The target is a bacterial protein containing a type 11 methyltransferase domain. Its binding site centers on a strand and the long loop that follows, where exposed backbone and hydrophobic side chains lie among charged residues, with a helix along one edge.

Target sequence: MDVNQDQIWDHYQNEAPHSFSGSDARISYLVNQIPKGARCLNIGVGNGNFEKFAYQKGIDIHSLDPSTRSIENLQTLIEEKAKVGYSQAIPFGDGCFDVVIMSEVLEHLEDEVLIQTYSEVNRVLKLNGKFIGTVPSNEDLLLNTVVSPSDGYVFHRWGHLQSFDLKRLEKELSINFKKILVKELIFVNWRTLNWKGKIISGMKLLTHKLGSSGTGRNLYFVATK

Starting design, a 63-residue helical minibinder: MLEELRRRFGMSDEEFELFKELVRLWEKWAKLDVNLSKKEVERYYKYFAKNRRYLEEYRKLAR

The predicted pose of the binder on its target:
Amino acid sequence: MDVNQDQIWDHYQNEAPHSFSGSDARISYLVNQIPKGARCLNIGVGNGNFEKFAYQKGIDIHSLDPSTRSIENLQTLIEEKAKVGYSQAIPFGDGCFDVVIMSEVLEHLEDEVLIQTYSEVNRVLKLNGKFIGTVPSNEDLLLNTVVSPSDGYVFHRWGHLQSFDLKRLEKELSINFKKILVKELIFVNWRTLNWKGKIISGMKLLTHKLGSSGTGRNLYFVATK
Amino acid sequence: MLEELRRRFGMSDEEFELFKELVRLWEKWAKLDVNLSKKEVERYYKYFAKNRRYLEEYRKLAR
Repeated sequence: MDVNQDQIWDHYQNEAPHSFSGSDARISYLVNQIPKGARCLNIGVGNGNFEKFAYQKGIDIHSLDPSTRSIENLQTLIEEKAKVGYSQAIPFGDGCFDVVIMSEVLEHLEDEVLIQTYSEVNRVLKLNGKFIGTVPSNEDLLLNTVVSPSDGYVFHRWGHLQSFDLKRLEKELSINFKKILVKELIFVNWRTLNWKGKIISGMKLLTHKLGSSGTGRNLYFVATK
Repeated sequence: MLEELRRRFGMSDEEFELFKELVRLWEKWAKLDVNLSKKEVERYYKYFAKNRRYLEEYRKLAR
């Protein structure tokens, strides 16, 4: 049995929306990288909070996601700027955007689609525009596999198909982009943590700065056209 | 310009009809910034999967 990536994606965005509730730190960090007034495309909308924060900042926000339900919800905020579709065939014109965002999306893409997505993101960016995003760092895909109870099929819990490290991501981005920054980050949402969570998160930030290789890290990237 | 691409790629009559519809959907959806119906979106991606190289060449010429 092949795992349907769209159904996994739709489930976590719409049927279990609180599974995204811990992402506000990451979303705020990404929105802060985008100038007010910039024309931005977010691919992979999640719970829609990126669009809300970007809209409030005065970013000219556009969205692309395969989930009809997710896009219909966003259309009340940004109308035709939210489109149903896939990243390998972005339904916007050449050189439209200052910034394209893909946060926690690339790891869901099959090899051919991933290559096509890099090319399509380059196409829709303006000259000197930026592709910005995140992926899990050094994920061992086998550690999060599950077994279907109906037929014994083994697949990744969240539908991840790619594992990135800094070197791989830098190399792949350099095929279509001329200036690449990749760094490893830990995103902490201080406002939702209790006092124990704040201490643990502070220790994670300290160990990261001292060169510790902890689990739960993300690669943050910026690739310039 | 579409007839030139038809000749350049040697499109069959069927391929050319699908290519023309893909171009129509692209112009509407990407350039006019108009939402497509669910059926039109499905048709776009079906036609795009069959005609990716043709649309890519069209887009270069239609800049």

At the outset, the binder's second helix places Trp26, Trp29 and Ala30 against a surface formed by the target's Lys83, Val84, Pro91, Phe92 and Gly93. A loop leads to the third helix, where Tyr45 and Phe48 meet the target's Ala89, and Arg52, Arg59 and Arg63 reach polar groups farther along. Each candidate adds mutations to the template, meaning the best design so far. All structures here are computer models, and every effect on binding is estimated from them rather than measured.

## Candidate 1: V41E + Y45I

The V41E + Y45I candidate is predicted to bind much more weakly than the starting design, and cannot be placed reliably on the target. In the template, Tyr45 lies against the target's Gly85, Tyr86 and Ala89 and hydrogen-bonds to the backbone of Tyr86 and Ala89. Isoleucine has neither the ring nor the hydroxyl for this role. Meanwhile, glutamate puts a charge where binder Val41 grazes the target's hydrophobic Val84. Either mutation could be responsible, and neither is kept.

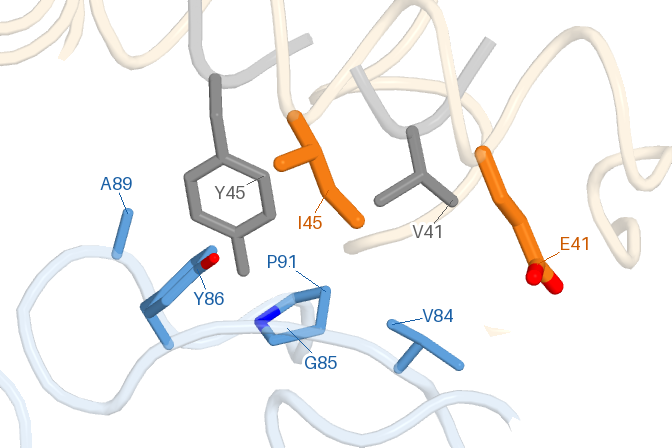
V41E + Y45I near the target's Val84, Tyr86 and Ala89, with old side chains in gray, new ones in orange and target residues in blue. Here and below, any dashes link polar atoms that lie close in one sampled model; some don't hold up in repeat predictions, and the text doesn't count them.

## Candidate 2: V34G + F48Y

With V34G + F48Y, the binder is predicted to bind more tightly. Val34, in the binder's loop, makes no consistent contact, whereas Gly34 brushes the target's Glu80 and Lys83. Tyr48 rests against the target's Ala89, as phenylalanine does.

The larger changes occur nearby. Binder Lys31 gains a backbone hydrogen bond to the target's Lys83, and Leu32 settles against the target's Arg39 and Phe92. In exchange, the binder gives up Asp33's salt bridge to Lys83, Ala30's contact with Pro91 and Arg52's hydrogen bond to Gln88. Glycine's backbone freedom may let the loop reseat, although the two mutations cannot be separated here. This candidate becomes the template.

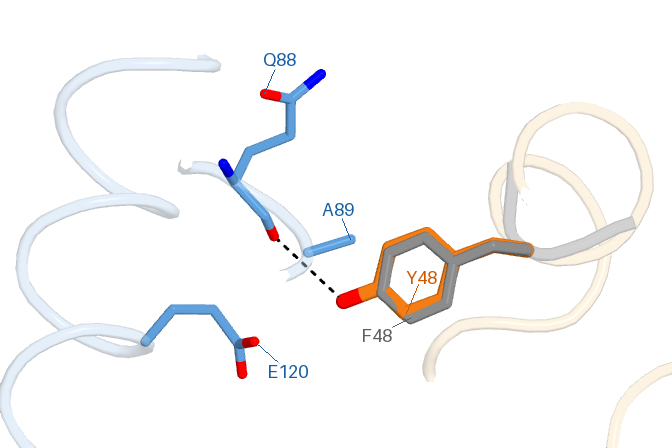
F48Y with the target's Gln88, Ala89 and Glu120.

## Candidate 3: N35S

N35S is predicted to bind more tightly than the template. Both asparagine and serine at this loop position sit against the target's Glu80, so the direct contact does not explain the gain. Binder Leu32 now also reaches the target's His62, perhaps because the smaller residue lets the loop adjust. Ser35 is carried forward.

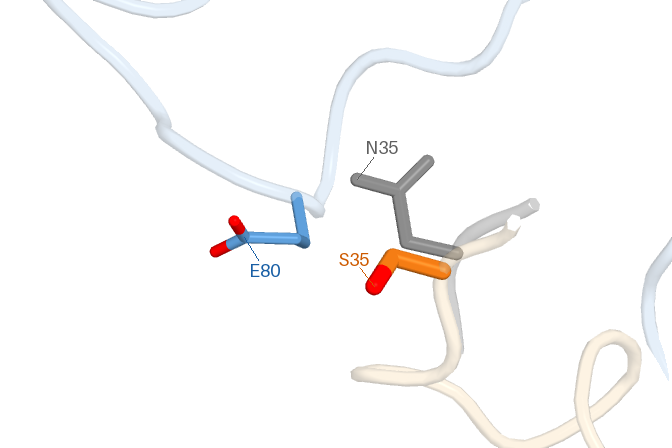
N35S beside the target's Glu80.

## Candidate 4: L32P

Weaker binding is predicted for L32P. The template's Leu32 nestles among the target's Arg39, His62, Phe92 and Cys96, while proline only skims Arg39 and Glu80. The backbone hydrogen bond between binder Ala30 and target Gly93 also disappears. Proline is shorter and restricts the backbone, so it probably cannot fill this largely hydrophobic recess. The template keeps leucine.

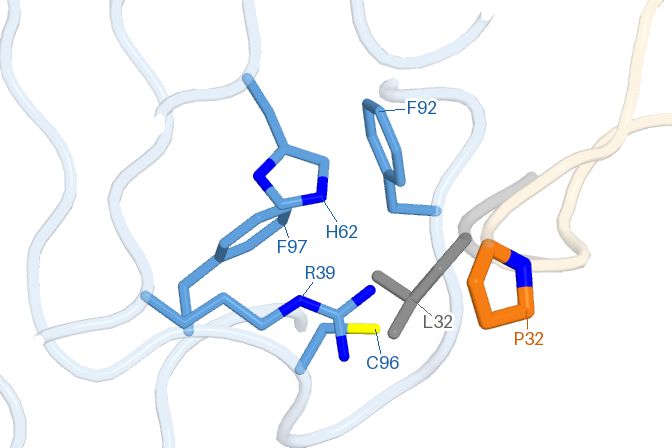
L32P with the target's Arg39, His62, Phe92, Cys96 and Phe97.

## Candidate 5: W29Y

The W29Y candidate is predicted to bind much more tightly. Tyrosine preserves tryptophan's backbone hydrogen bond to the target's Lys83 and its packing against Lys83 and Pro91. At the target's Val84, it replaces packing with a hydrogen bond to the backbone. A smaller ring tipped with a hydroxyl seems well suited to this exposed strand edge.

Binder Val41 now packs against Val84, and Arg52 regains its hydrogen bond to the target's Gln88 backbone. Tyr48 loses a bond to that same backbone, and Leu32 leaves the target's His62. This is the new template.

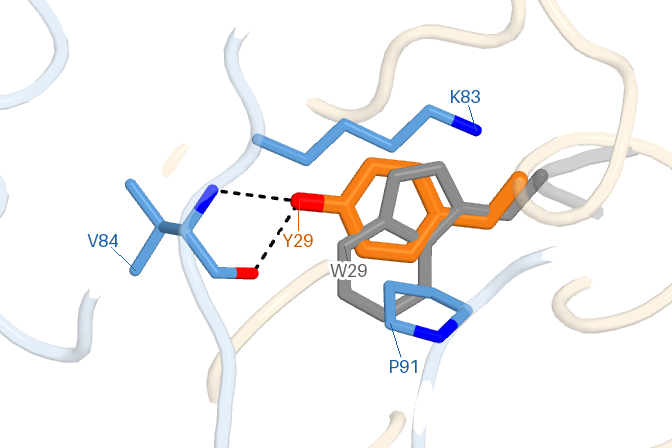
W29Y against the target's Lys83, Val84 and Pro91.

## Candidate 6: G34Q

G34Q is predicted to bind far more weakly. Glutamine finds no lasting partner where glycine lightly touches the target's Glu80 and Lys83. The binder loses its backbone hydrogen bonds from Ala30 to Gly93 and from Lys31 to Lys83, along with Leu32's contact with Arg39. As in the starting design with Val34, binder Asp33 pairs with Lys83, and Ser35 also hydrogen-bonds to Glu80. A side chain at position 34 apparently favors a less productive loop arrangement, so glycine stays.

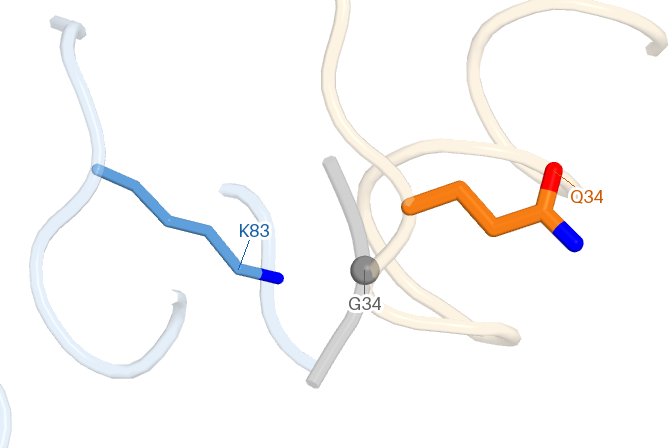
G34Q near the target's Lys83.

## Candidate 7: R52K + R59K

Much weaker binding is predicted for R52K + R59K, even though both mutations preserve charge. Binder Arg52 hydrogen-bonds to the target's Gln88 backbone and leans on Gln116, whereas lysine forms a salt bridge with Glu112 instead. At position 59, lysine loses arginine's salt bridge to the target's Glu120 and its packing against Arg123, yet remains near Arg123's positive charge. Val41 also loses touch with the target's Val84. Arginine's flat, branched tip may matter at either position or both, and the template is unchanged.

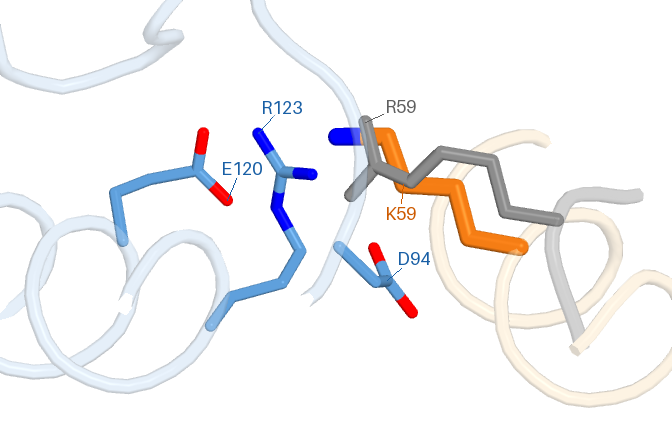
R59K with the target's Asp94, Glu120 and Arg123.

## Candidate 8: D33K + R52K

The combination D33K + R52K is predicted to bind much more weakly, with no trustworthy model of the complex. In the template, Asp33 only grazes the target's Glu80. Lysine might complement that acid, but it also brings positive charge near the target's Lys83. R52K again removes the arginine that engages Gln88 and Gln116. The individual effects are unresolved, and both mutations are dropped.

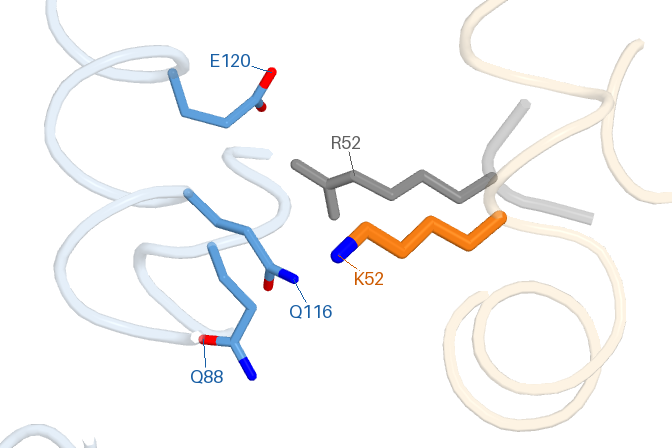
R52K with the target's Gln88, Gln116 and Glu120.

## Candidate 9: Y29W + Y48F

Restoring two starting residues with Y29W + Y48F gives a candidate predicted to bind far more weakly. Trp29 packs against the target's Val84 again but lacks tyrosine's hydrogen bond to its backbone. Binder Val41 loses its own Val84 contact, while Leu32 returns to the target's His62. Phe48 meets Ala89 just as tyrosine does. Because this mirrors candidate 5, position 29 probably explains much of the loss. Both tyrosines stay.

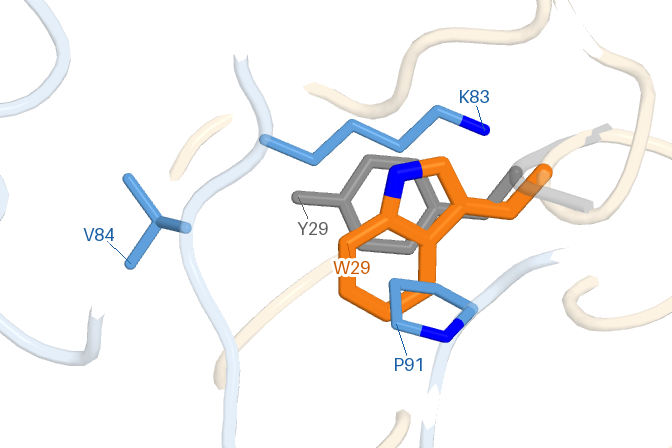
Y29W beside the target's Lys83, Val84 and Pro91.

## Candidate 10: L32M

L32M is predicted to bind more weakly. Although methionine is hydrophobic, it keeps none of leucine's contacts with the target's Arg39, Phe92 and Cys96. Binder Ala30 and Lys31 lose their backbone hydrogen bonds, while Asp33 pairs with the target's Lys83 and Ser35 with Glu80, much as with G34Q. Taken with L32P, this suggests that leucine's branched shape helps hold the loop in place, and it is retained.

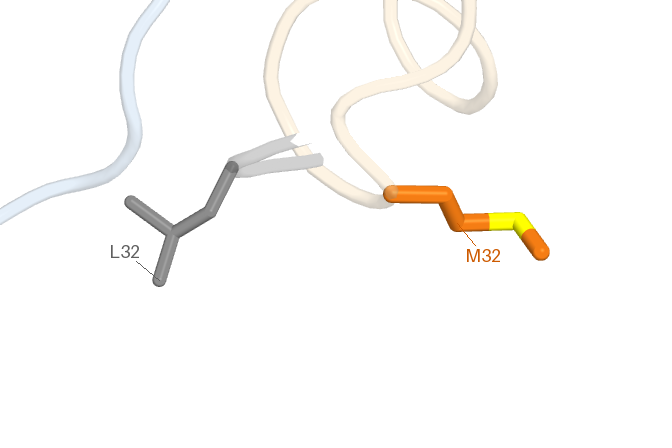
L32M, with the old binder laid onto the new pose and no target residue close enough to be drawn.

## Candidate 11: Y45F + Y48M

For Y45F + Y48M, predicted binding is much weaker, and the binder's placement is uncertain. Phenylalanine keeps the ring of Tyr45 but lacks the hydroxyl that can hydrogen-bond to the target's backbone at Tyr86 and Ala89. Methionine removes the other ring resting against Ala89. The result is consistent with a need for tyrosine at position 45, though neither candidate that mutates it does so alone. The template stands.

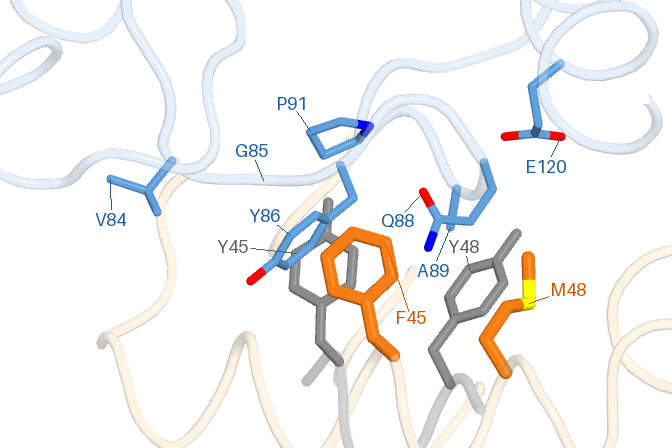
Y45F + Y48M along the target's Gly85, Tyr86, Gln88 and Ala89.

## Candidate 12: K38E + Y44R

The K38E + Y44R candidate is predicted to bind far more weakly and yields no dependable bound structure. Both positions lie in the binder's third helix, where Lys38 has no regular target partner and Tyr44 just brushes the target's Pro91. These sparse contacts do not explain so large a loss, though Tyr44 might help support the binder's own fold. Neither mutation is adopted.

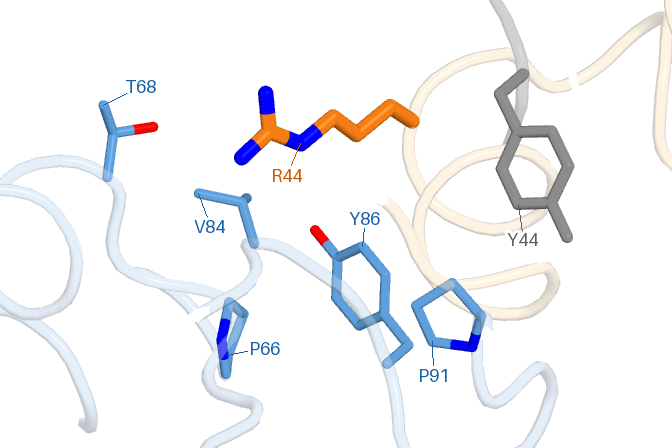
Y44R laid onto the earlier design's pose, with the target's Val84, Tyr86 and Pro91.

## Candidate 13: R52K + R59I

R52K + R59I is predicted to bind much more weakly, and the modelled complex is too uncertain to interpret. Isoleucine avoids placing a positive charge beside the target's Arg123, but it cannot replace Arg59's salt bridge to Glu120. Every candidate containing R52K fares poorly, which casts suspicion on that mutation, but it always has a companion. Both arginines remain.

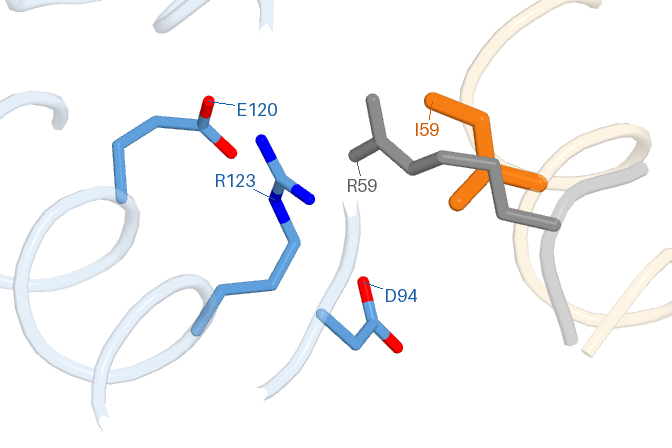
R59I near the target's Asp94, Glu120 and Arg123.

## Candidate 14: G34S

Far weaker binding is predicted for G34S. Ser34 gains a backbone hydrogen bond to the target's Lys83, binder Ser35 bonds to Glu80, and Trp26 meets Pro91. However, the binder loses Ala30's hydrogen bond to Gly93, Arg52's to Gln88 and Arg59's salt bridge to Glu120. Even a small side chain here seems to shift the whole binder, trading distant contacts for local ones. Glycine is kept.

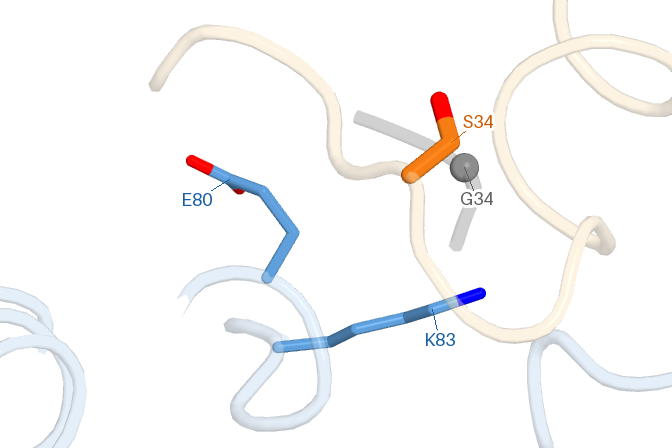
G34S with the target's Glu80 and Lys83.

## Candidate 15: K31R

With K31R, the binder is predicted to bind more weakly. Lys31 makes a backbone hydrogen bond to the target's Lys83, whereas arginine holds no stable contact. Binder Leu32 leaves the target's Arg39 and Phe92, and Trp26 leaves Gly93. The Asp33 salt bridge to Lys83 reappears, suggesting another loop rearrangement, though the contacts do not reveal why arginine would cause it. Lysine remains.

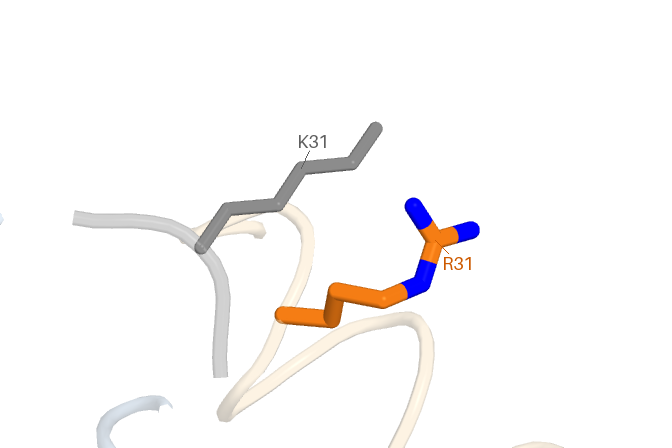
K31R, with no target residue close enough to be drawn.

## Candidate 16: A30Y

A30Y is predicted to bind much more weakly, with no convincing placement on the target. Ala30, at the end of the binder's second helix, sits against the target's Phe92, close enough for its backbone to hydrogen-bond with that of Gly93. A tyrosine ring probably has no room in this tight approach, and the mutation is discarded.

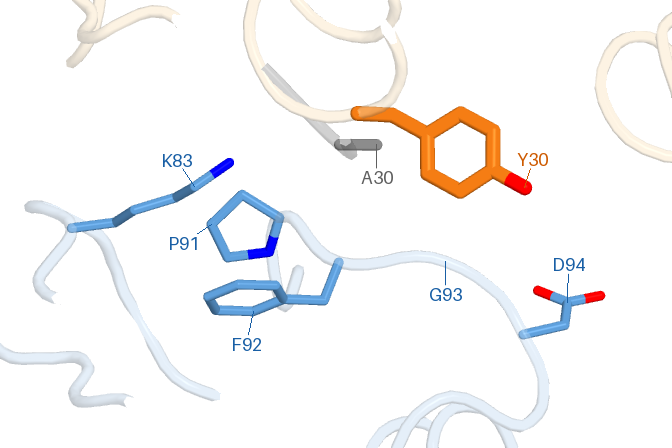
A30Y with the target's Lys83, Pro91, Phe92, Gly93 and Asp94.

## The final design

The best design overall is candidate 5, carrying W29Y + V34G + N35S + F48Y. It is predicted to bind much more tightly than the starting design, and its interface is modelled with confidence.

Final sequence: MLEELRRRFGMSDEEFELFKELVRLWEKYAKLDGSLSKKEVERYYKYYAKNRRYLEEYRKLAR

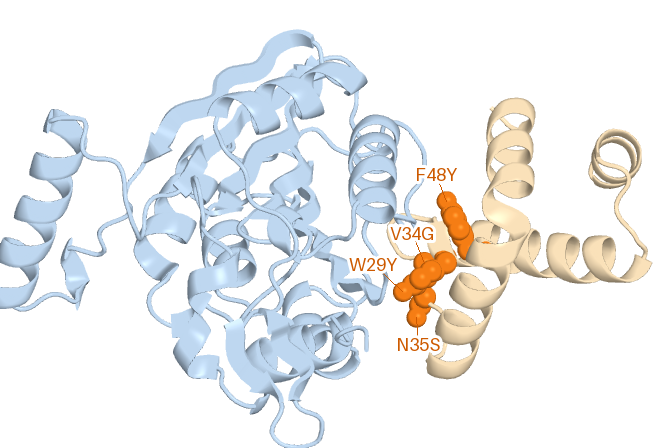
The final complex, with the target in pale blue, the binder in pale orange and side chains that differ from the start as orange spheres.

The predictions favor a binder that combines aromatic packing with hydrogen bonds to the target's exposed backbone. The clearest case is binder Tyr29, which lies against Lys83 and Pro91 and bonds to Val84. Tyr45 plays a similar role at Tyr86 and Ala89, flanked by hydrophobic Val41 and aromatic Tyr48, although these residues are only tested in pairs.

Around the binder's loop, the models prefer a small Ala30 against the target's Phe92 and Gly93, Lys31 beside Lys83, and a branched Leu32 among Arg39, Phe92 and Cys96. Glycine at position 34 and serine at 35 appear to support this arrangement. On the far side, the favored design keeps binder Arg52 at the target's Gln88, Arg59 at Glu120 and the untested Arg63 at Asp94.

The predictions argue against bulk at binder position 30, a side chain at 34, and removing the hydroxyls of Tyr29 and probably Tyr45. They also caution against seemingly conservative swaps, such as leucine to methionine or exchanging lysine and arginine. A new salt bridge or hydrogen bond offers little predicted benefit here when it displaces the packing and backbone contacts that seat the binder.